# Interface mutations in a minibinder against a Bacillus DUF1934 protein

The site on the Bacillus DUF1934 domain-containing protein posed a mixed chemical problem. Its strands and loops placed aromatic and aliphatic side chains beside several carboxylates and an arginine, so an 82-residue helical minibinder had to cover nonpolar surface while accommodating charges of both signs.

Target sequence: MPPRQTEQIPVTIQIKTVIQQGDDTETYRLTAFGQYQQTATAAYLRYEEVMDGDVGNVKTTIKVSETETLILRNGAVKMRMVLRPGIEVSGTYHSPHGIMETVITAQEIDHSFNGQTNEGIINLTYDLNVQGTLAGTYHLEIKFKEEQI

Starting binder sequence: SEDERLFEEFVEYAERAKVADYEEAGRLLDRMEEIADRIENEKLRRRLKRHVRFLRAFHEKGYPLGAAVHFLMYEAKLLSRQ

This is the structural model for those sequences.
Amino acid sequence: MPPRQTEQIPVTIQIKTVIQQGDDTETYRLTAFGQYQQTATAAYLRYEEVMDGDVGNVKTTIKVSETETLILRNGAVKMRMVLRPGIEVSGTYHSPHGIMETVITAQEIDHSFNGQTNEGIINLTYDLNVQGTLAGTYHLEIKFKEEQI
Amino acid sequence: SEDERLFEEFVEYAERAKVADYEEAGRLLDRMEEIADRIENEKLRRRLKRHVRFLRAFHEKGYPLGAAVHFLMYEAKLLSRQ
């Protein structure tokens, strides 16, 4: 295994989230700083968000493997999402006010990384249902590139 | 702006809804809808009304609203504060 496949690369991350709810769409953008790591079996993207007000911080890990993508969020939000194309997968959303069941049906998962430029992209498309209520269809475009020091 | 003031008021009612019992939650949702109806910006008005409909779906099922509001604020912090 080449050494750099186990190394964490500091990255700048740009996330574009498009949420579709019927005929309406909402677009959100986040810039974050984090780490990218590729192992023999998976690619990992880790970053932290600082939330406005008294909400606190959330640490996110996105793990892309051959058969599934896992999204873990920890901190002010605790959420576990498993994405398998074409398959409904149950997850959880934990809050100070209780736990809600999520059901996620992924439509598309793409990941690419250019080792020459240390740049990459993760594209996720999924339907999110929360406690039996449709929250929307989510399109995430996650672009990242090595931080210049 | 008046929309910014109304939005802040909407969020304040949503915060109260997180810990409200069933009857109070219903009254808070009614107030939130009234505030949303007063928003002049069409896109923001539609967004806030969708949030109220999402929360009403929980309320109609008899669920407390706290976790649902928390979800809208944190996962939708990208939605409501921008």

All structures and effects on binding were computed with a model rather than measured. Each mutant was built from and compared with the reference, the best design so far, and replaced it only by coming out ahead. All mutations were in the binder.

## p.Arg50Lys

Arg50, in helix 3, packed against target Gln21 and Asp24, hydrogen-bonded to Gln21 and formed salt bridges with Asp24 and Glu26. With lysine there, the mutant came out behind in the prediction. Lys50 hardly reached these residues, suggesting that positive charge could not substitute for close contact.

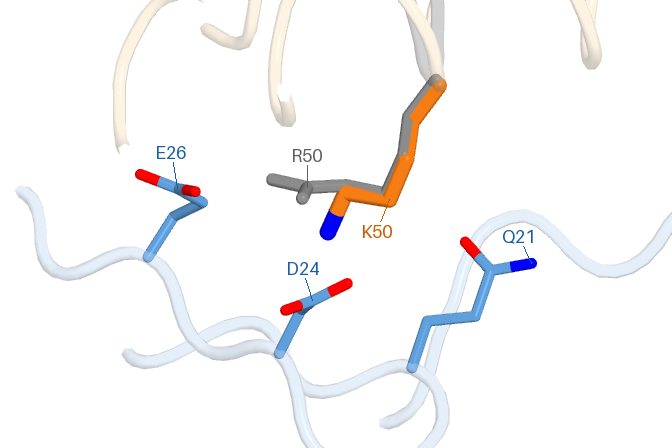
The p.Arg50Lys site, with the old side chain gray, the new one orange, and target Gln21, Asp24 and Glu26 blue. Throughout, dashed lines are the polar contacts of just the one model drawn; the discussion ignores those that don't recur across predictions.

## p.Leu78Ile

Isoleucine replaced Leu78, a loop residue resting against target Tyr28. The prediction was essentially unchanged. Ile78 only grazed target Gln21 and Tyr28, so the original packing probably contributed little.

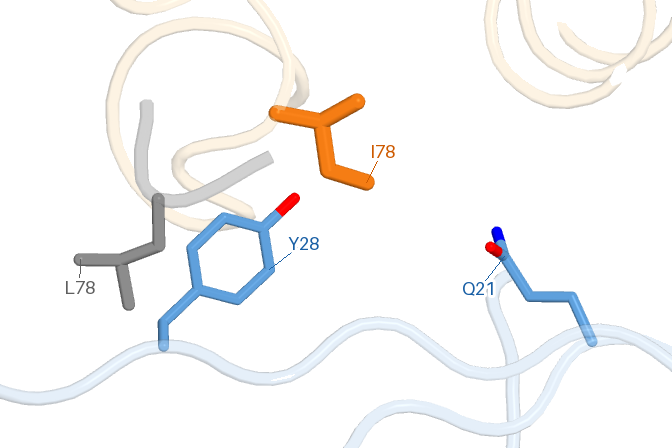
The p.Leu78Ile site with target Gln21 and Tyr28, the old binder superimposed on the new pose.

## p.Phe58Val

Phe58, in helix 3, lay against target Met100, Val130 and Gln131. Shortening it to valine put the mutant behind in the prediction. Val58 merely brushed target Thr133. Binder Phe54 gained contact with target Val130, and binder Tyr63 with target Gln131, but this apparently did not make up for the missing ring.

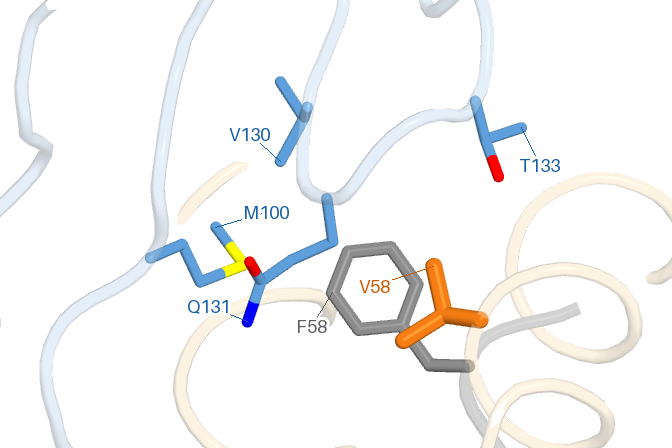
The p.Phe58Val site with target Met100, Val130, Gln131 and Thr133.

## p.Phe54Trp, p.Phe58Tyr and p.Phe71Trp

Phe58 was enlarged together with Phe54 (helix 3), which touched target Thr133 and Ala135, and Phe71 (helix 4), which sat among target Tyr93, Met100, Leu128, Val130 and Ala135. This mutant came out far behind in the prediction.

Trp54 met target Val130 and Thr133, Tyr58 retained target Met100 and Gln131, and Trp71 exchanged target Val130 for Tyr138. These contacts did not explain so large a loss, although bulkier, more polar rings may have fitted the hydrophobic surface poorly.

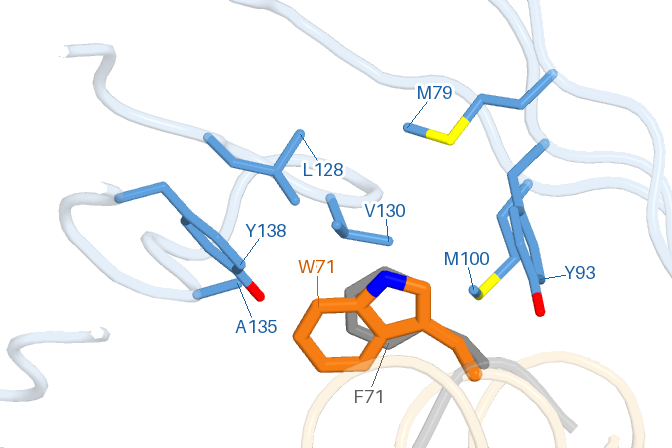
The p.Phe71Trp site with target residues including Tyr93, Met100, Leu128 and Tyr138.

## p.Arg50Lys, p.Ala68Ser and p.Phe71Val

Lysine again replaced the salt-bridging Arg50, serine replaced Ala68 (helix 4), which skimmed target Met100, and valine replaced Phe71 in the target's hydrophobic patch. The prediction placed the combination far behind. No reliable binding arrangement emerged. Loss of the phenyl ring was a plausible contributor, but its effect was not isolated.

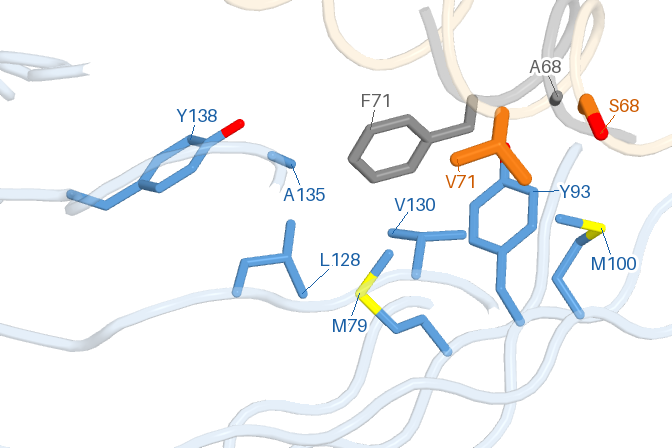
The p.Phe71Val and p.Ala68Ser sites with target residues including Tyr93, Met100, Leu128 and Val130.

## p.Arg81Phe

Arg81, in the terminal loop, had no persistent contact with the target. Its phenylalanine mutant finished about level with the reference in the prediction. Phe81 found no lasting partner either, consistent with a position outside the interface.

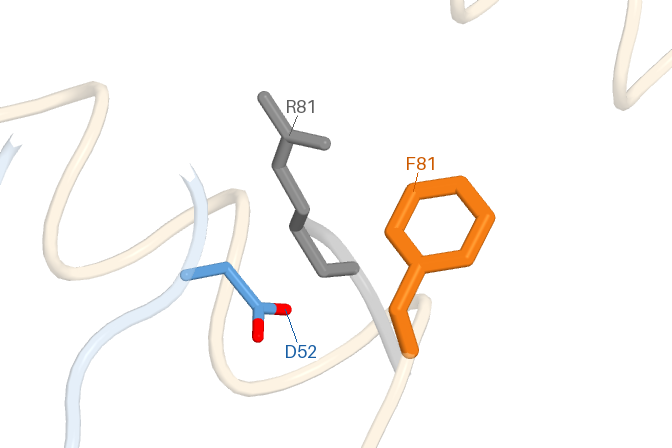
The p.Arg81Phe site with target Asp52.

## p.Arg50Gly, p.Tyr63Met and p.Ala67Val

Before these mutations, Arg50 engaged target Gln21, Asp24 and Glu26, loop residue Tyr63 lightly touched target Gln131, and Ala67 (helix 4) rested on target Met100. The mutant fell far behind in the prediction.

Met63 packed against target Gln131, and Val67 against target Tyr93, His97, Gly98 and Met100. However, Gly50 held no contact, and binder Lys61 lost its hydrogen bond to target Thr133. These losses, or glycine's tendency to destabilize helices, may have outweighed the added packing.

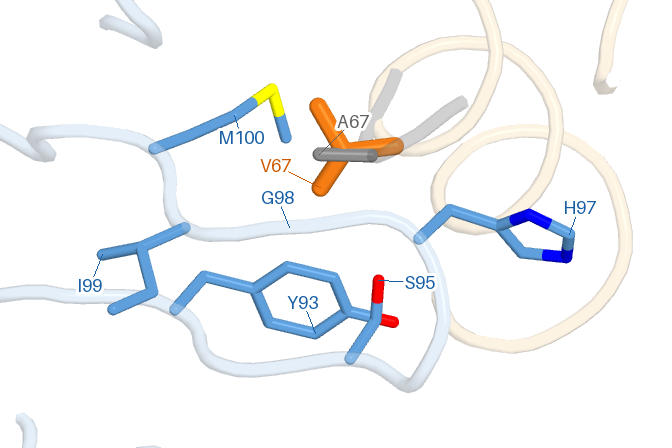
The p.Ala67Val site with target residues including Tyr93, His97, Gly98 and Met100.

## p.His70Val, p.Phe71Ile and p.Lys77Tyr

His70 (helix 4) hydrogen-bonded to target Tyr93 and packed against it, Val77, Ser95 and Pro96. Binder Phe71 occupied the adjoining hydrophobic patch, while loop residue Lys77 paired with target Glu49 and touched Met51. Replacing all three left the mutant far behind in the prediction. It could not be placed on the target with confidence, perhaps because adjacent β-branched residues suited the helix poorly and could not reproduce the rings' contacts.

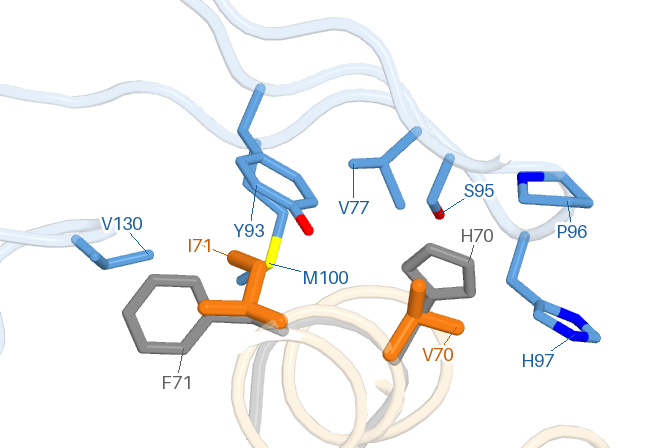
The p.Phe71Ile and p.His70Val sites with target residues including Tyr93, Ser95, Pro96 and Met100.

## p.Tyr74Asp

Aspartate replaced Tyr74, which leaned from helix 4 onto target Val55. The mutant came out ahead in the prediction and became the reference.

Asp74 formed a salt bridge with target Arg73, a hydrogen bond with Tyr93 and a contact with Val77, although it lay near the like-charged target Glu49. Binder His70 lost a hydrogen bond to target Tyr93, and binder Arg53 took over from Arg50 in pairing with target Asp24. The new polar contacts may have outweighed these costs in this background.

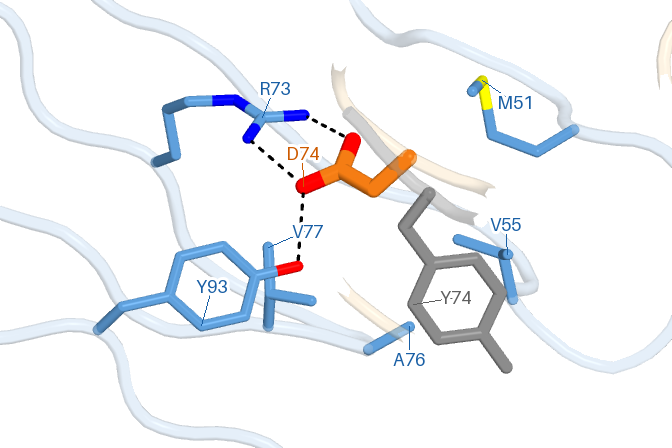
The p.Tyr74Asp site with target residues including Val55, Arg73, Val77 and Tyr93.

## p.Ala76His

Ala76, at the end of helix 4, scarcely reached target Ile19 and Tyr28. Histidine moved the design ahead in the prediction and was carried forward.

His76 packed against target Ile19, hydrogen-bonded to Tyr138 and made a backbone hydrogen bond with Tyr28. Binder Arg50 also reclaimed target Asp24 from binder Arg53. The imidazole probably helped by filling unused space with a ring capable of hydrogen bonding.

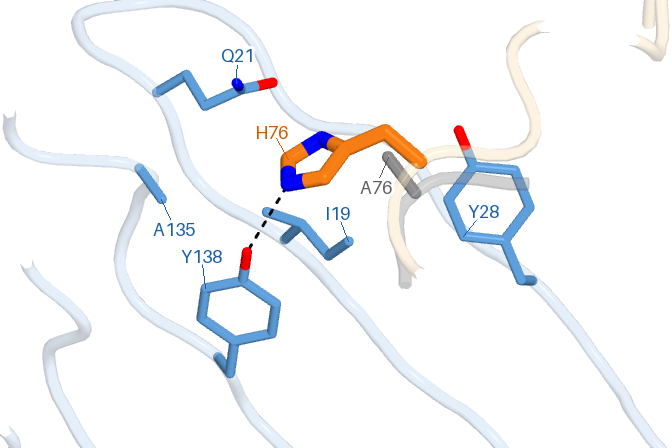
The p.Ala76His site with target residues including Ile19, Tyr28 and Tyr138.

## p.Gly66Leu

Gly66, in helix 4, made only glancing contact with target His97. In the prediction, the leucine mutant trailed far behind. Leu66 packed against that histidine, while Lys18 of binder helix 1 lost contact with it. The added bulk may have crowded a close approach to the target loop.

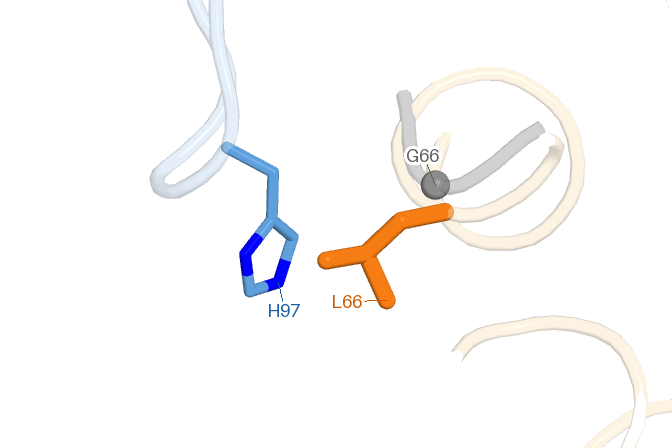
The p.Gly66Leu site with target His97.

## p.Arg50Ile

Arg50, with its packing and polar bonds around target Gln21, Asp24 and Glu26, was changed to isoleucine. Mutant and reference were roughly tied in the prediction. Ile50 lost the hydrogen bond and salt bridges but still packed against target Gln21 and Asp24. Lysine had lost that packing in an earlier background, so contact seemed to matter more than charge here.

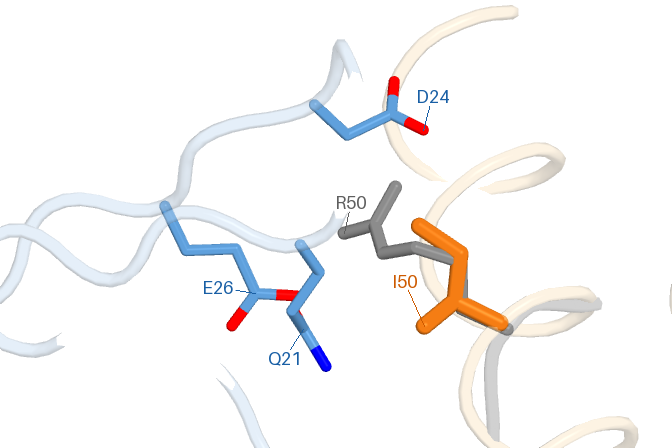
The p.Arg50Ile site with target Gln21, Asp24 and Glu26.

## p.Asp74Tyr

This reversion removed Asp74, then in contact with target Arg73, Val77 and Tyr93. It made little difference to the prediction, and aspartate stayed.

Tyr74 now packed against target Met51, Val55, Val58 and Val77. Binder Glu75 gained a hydrogen bond to target Tyr93, and binder Phe54 reached target Val130. This broader engagement may explain why aspartate's earlier advantage disappeared in the design carrying His76.

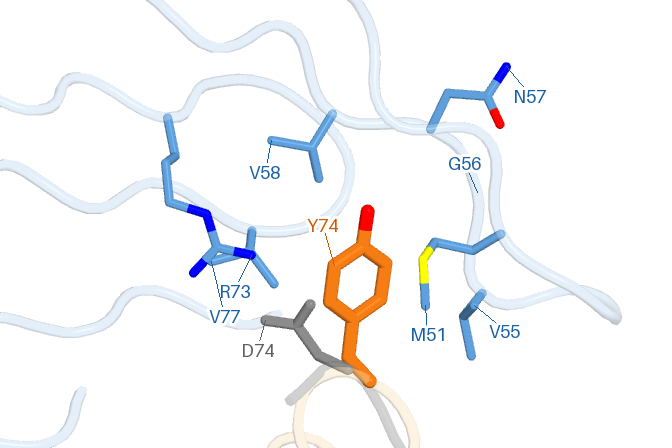
The p.Asp74Tyr site with target residues including Met51, Val55, Val58 and Arg73.

## p.His70Lys

In the reference, His70 nestled among target Val55, Tyr93, Ser95 and Pro96. The lysine mutant came out behind in the prediction. Lys70 retained only target Ser95, and binder Asp74 lost its salt bridge to target Arg73. A flexible chain probably filled this space less well than a flat ring.

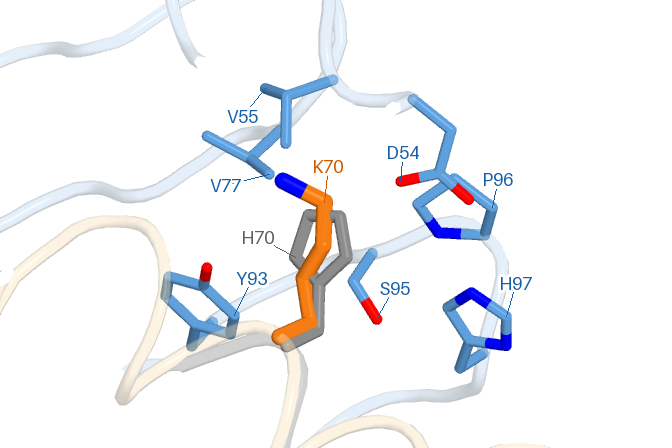
The p.His70Lys site with target residues including Val55, Tyr93, Ser95 and Pro96.

## p.Phe54Ser, p.Asp74Asn and p.Lys77Arg

Phe54 covered target Thr133 and Ala135, Asp74 of the binder paired with target Arg73, and binder Lys77 now rested on target Tyr28. Together, the mutations put the design far behind in the prediction.

Ser54 only grazed target Leu134. Asn74 touched target Met51, Val55 and Val77 without a salt bridge, while Arg77 added one to target Glu49. Binder Ala57, Lys61 and Tyr63 lost contacts with target Thr133 or Gln131. Because tyrosine had been tolerated at position 74, removal of the Phe54 ring was a likelier cause than the lost charge, though this remained unproven.

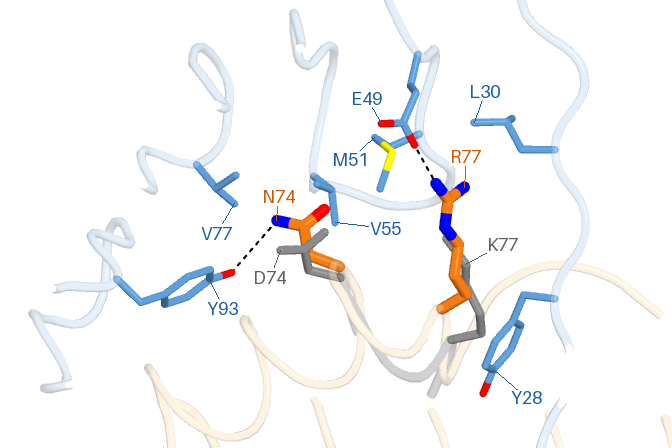
The p.Asp74Asn and p.Lys77Arg sites with target residues including Tyr28, Glu49, Met51 and Val55.

## p.Phe58Ile, p.Ala67Pro and p.Leu79Arg

Phe58 contacted target Met100, Val130 and Gln131. Binder Ala67 lay on target Gly98 and Met100, and loop residue Leu79 skirted target Asp52, Gly53 and Asp54. The triple mutant came out ahead in the prediction and became the reference.

Arg79 formed a salt bridge with target Asp54 and hydrogen-bonded to the Asp52 backbone, while Pro67 added contact with target His97. Ile58 made only marginal contact, although binder Phe54 gained target Val130. Charge pairing with the acidic loop and proline packing near the start of helix 4 may have offset the lost ring, but no mutation could be credited alone.

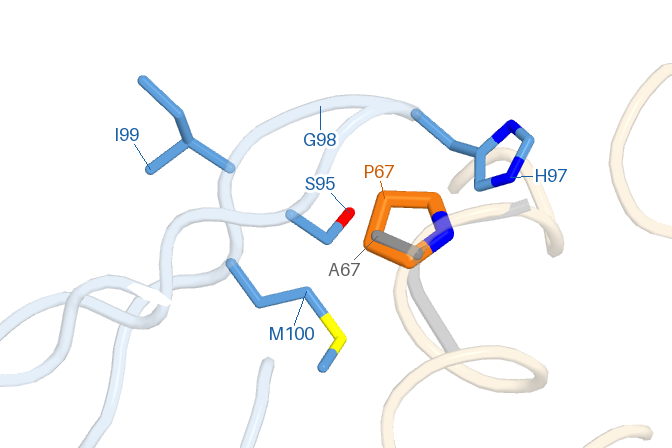
The p.Ala67Pro site with target residues including His97, Gly98 and Met100.

## p.Arg46Val, p.Ile58Asn and p.Tyr63Asn

Arg46 (helix 3) formed a salt bridge with target Asp24, Ile58 brushed target Val130 and Thr133, and binder Tyr63 packed against target Gln131. Their joint replacement landed far behind in the prediction. Val46 touched target Asp24 without pairing charges, and both asparagines hardly reached target Gln131. The lost salt bridge, reduced packing and added polarity beside a hydrophobic surface could each have contributed.

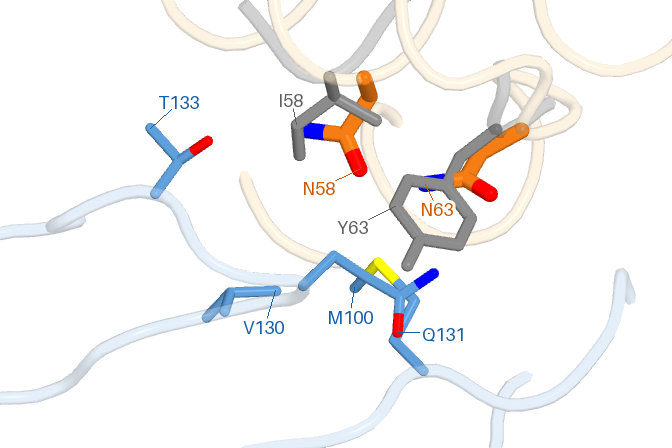
The p.Ile58Asn and p.Tyr63Asn sites with target Met100, Val130, Gln131 and Thr133.

## Final design and preferences of the site

The best design carried p.Phe58Ile, p.Ala67Pro, p.Tyr74Asp, p.Ala76His and p.Leu79Arg. It came out far ahead of the starting binder in the prediction, with a confidently modelled interface.

Final binder sequence: SEDERLFEEFVEYAERAKVADYEEAGRLLDRMEEIADRIENEKLRRRLKRHVRFLRAIHEKGYPLGPAVHFLMDEHKLRSRQ

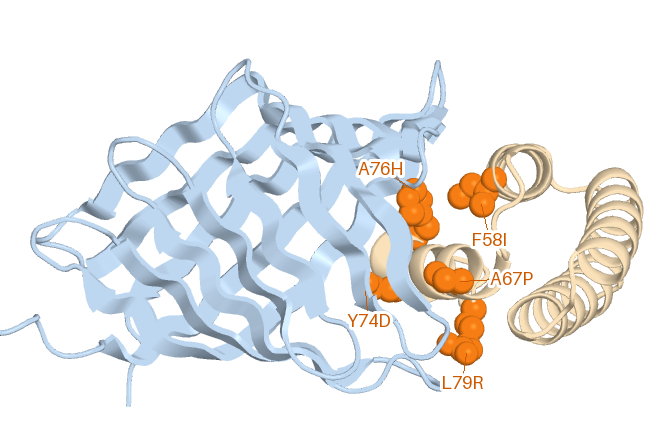
The final complex, with the target pale blue, the binder pale orange and side chains differing from the start as orange spheres.

The predictions favored a binder core of Phe54, His70 and Phe71, with rings laid over the target surface around Tyr93, Met100, Leu128 and Val130. Of these binder residues, only His70 was tested alone. Around the core, they favored a hydrogen-bonding histidine at position 76 and, as a set, Ile58, Pro67 and an Arg79 facing the target's acidic loop. Binder position 74 accepted aspartate paired with target Arg73 or, once binder His76 was present, a well-packed tyrosine. Position 50 suited arginine or isoleucine, both of which packed against target Gln21 and Asp24.

The predictions disfavored leucine in place of binder Gly66, lysine at position 50 or 70, and valine alone at position 58. They also argued against combinations that enlarged or removed the core rings, or that stripped contacts from positions 46, 58 and 63 together.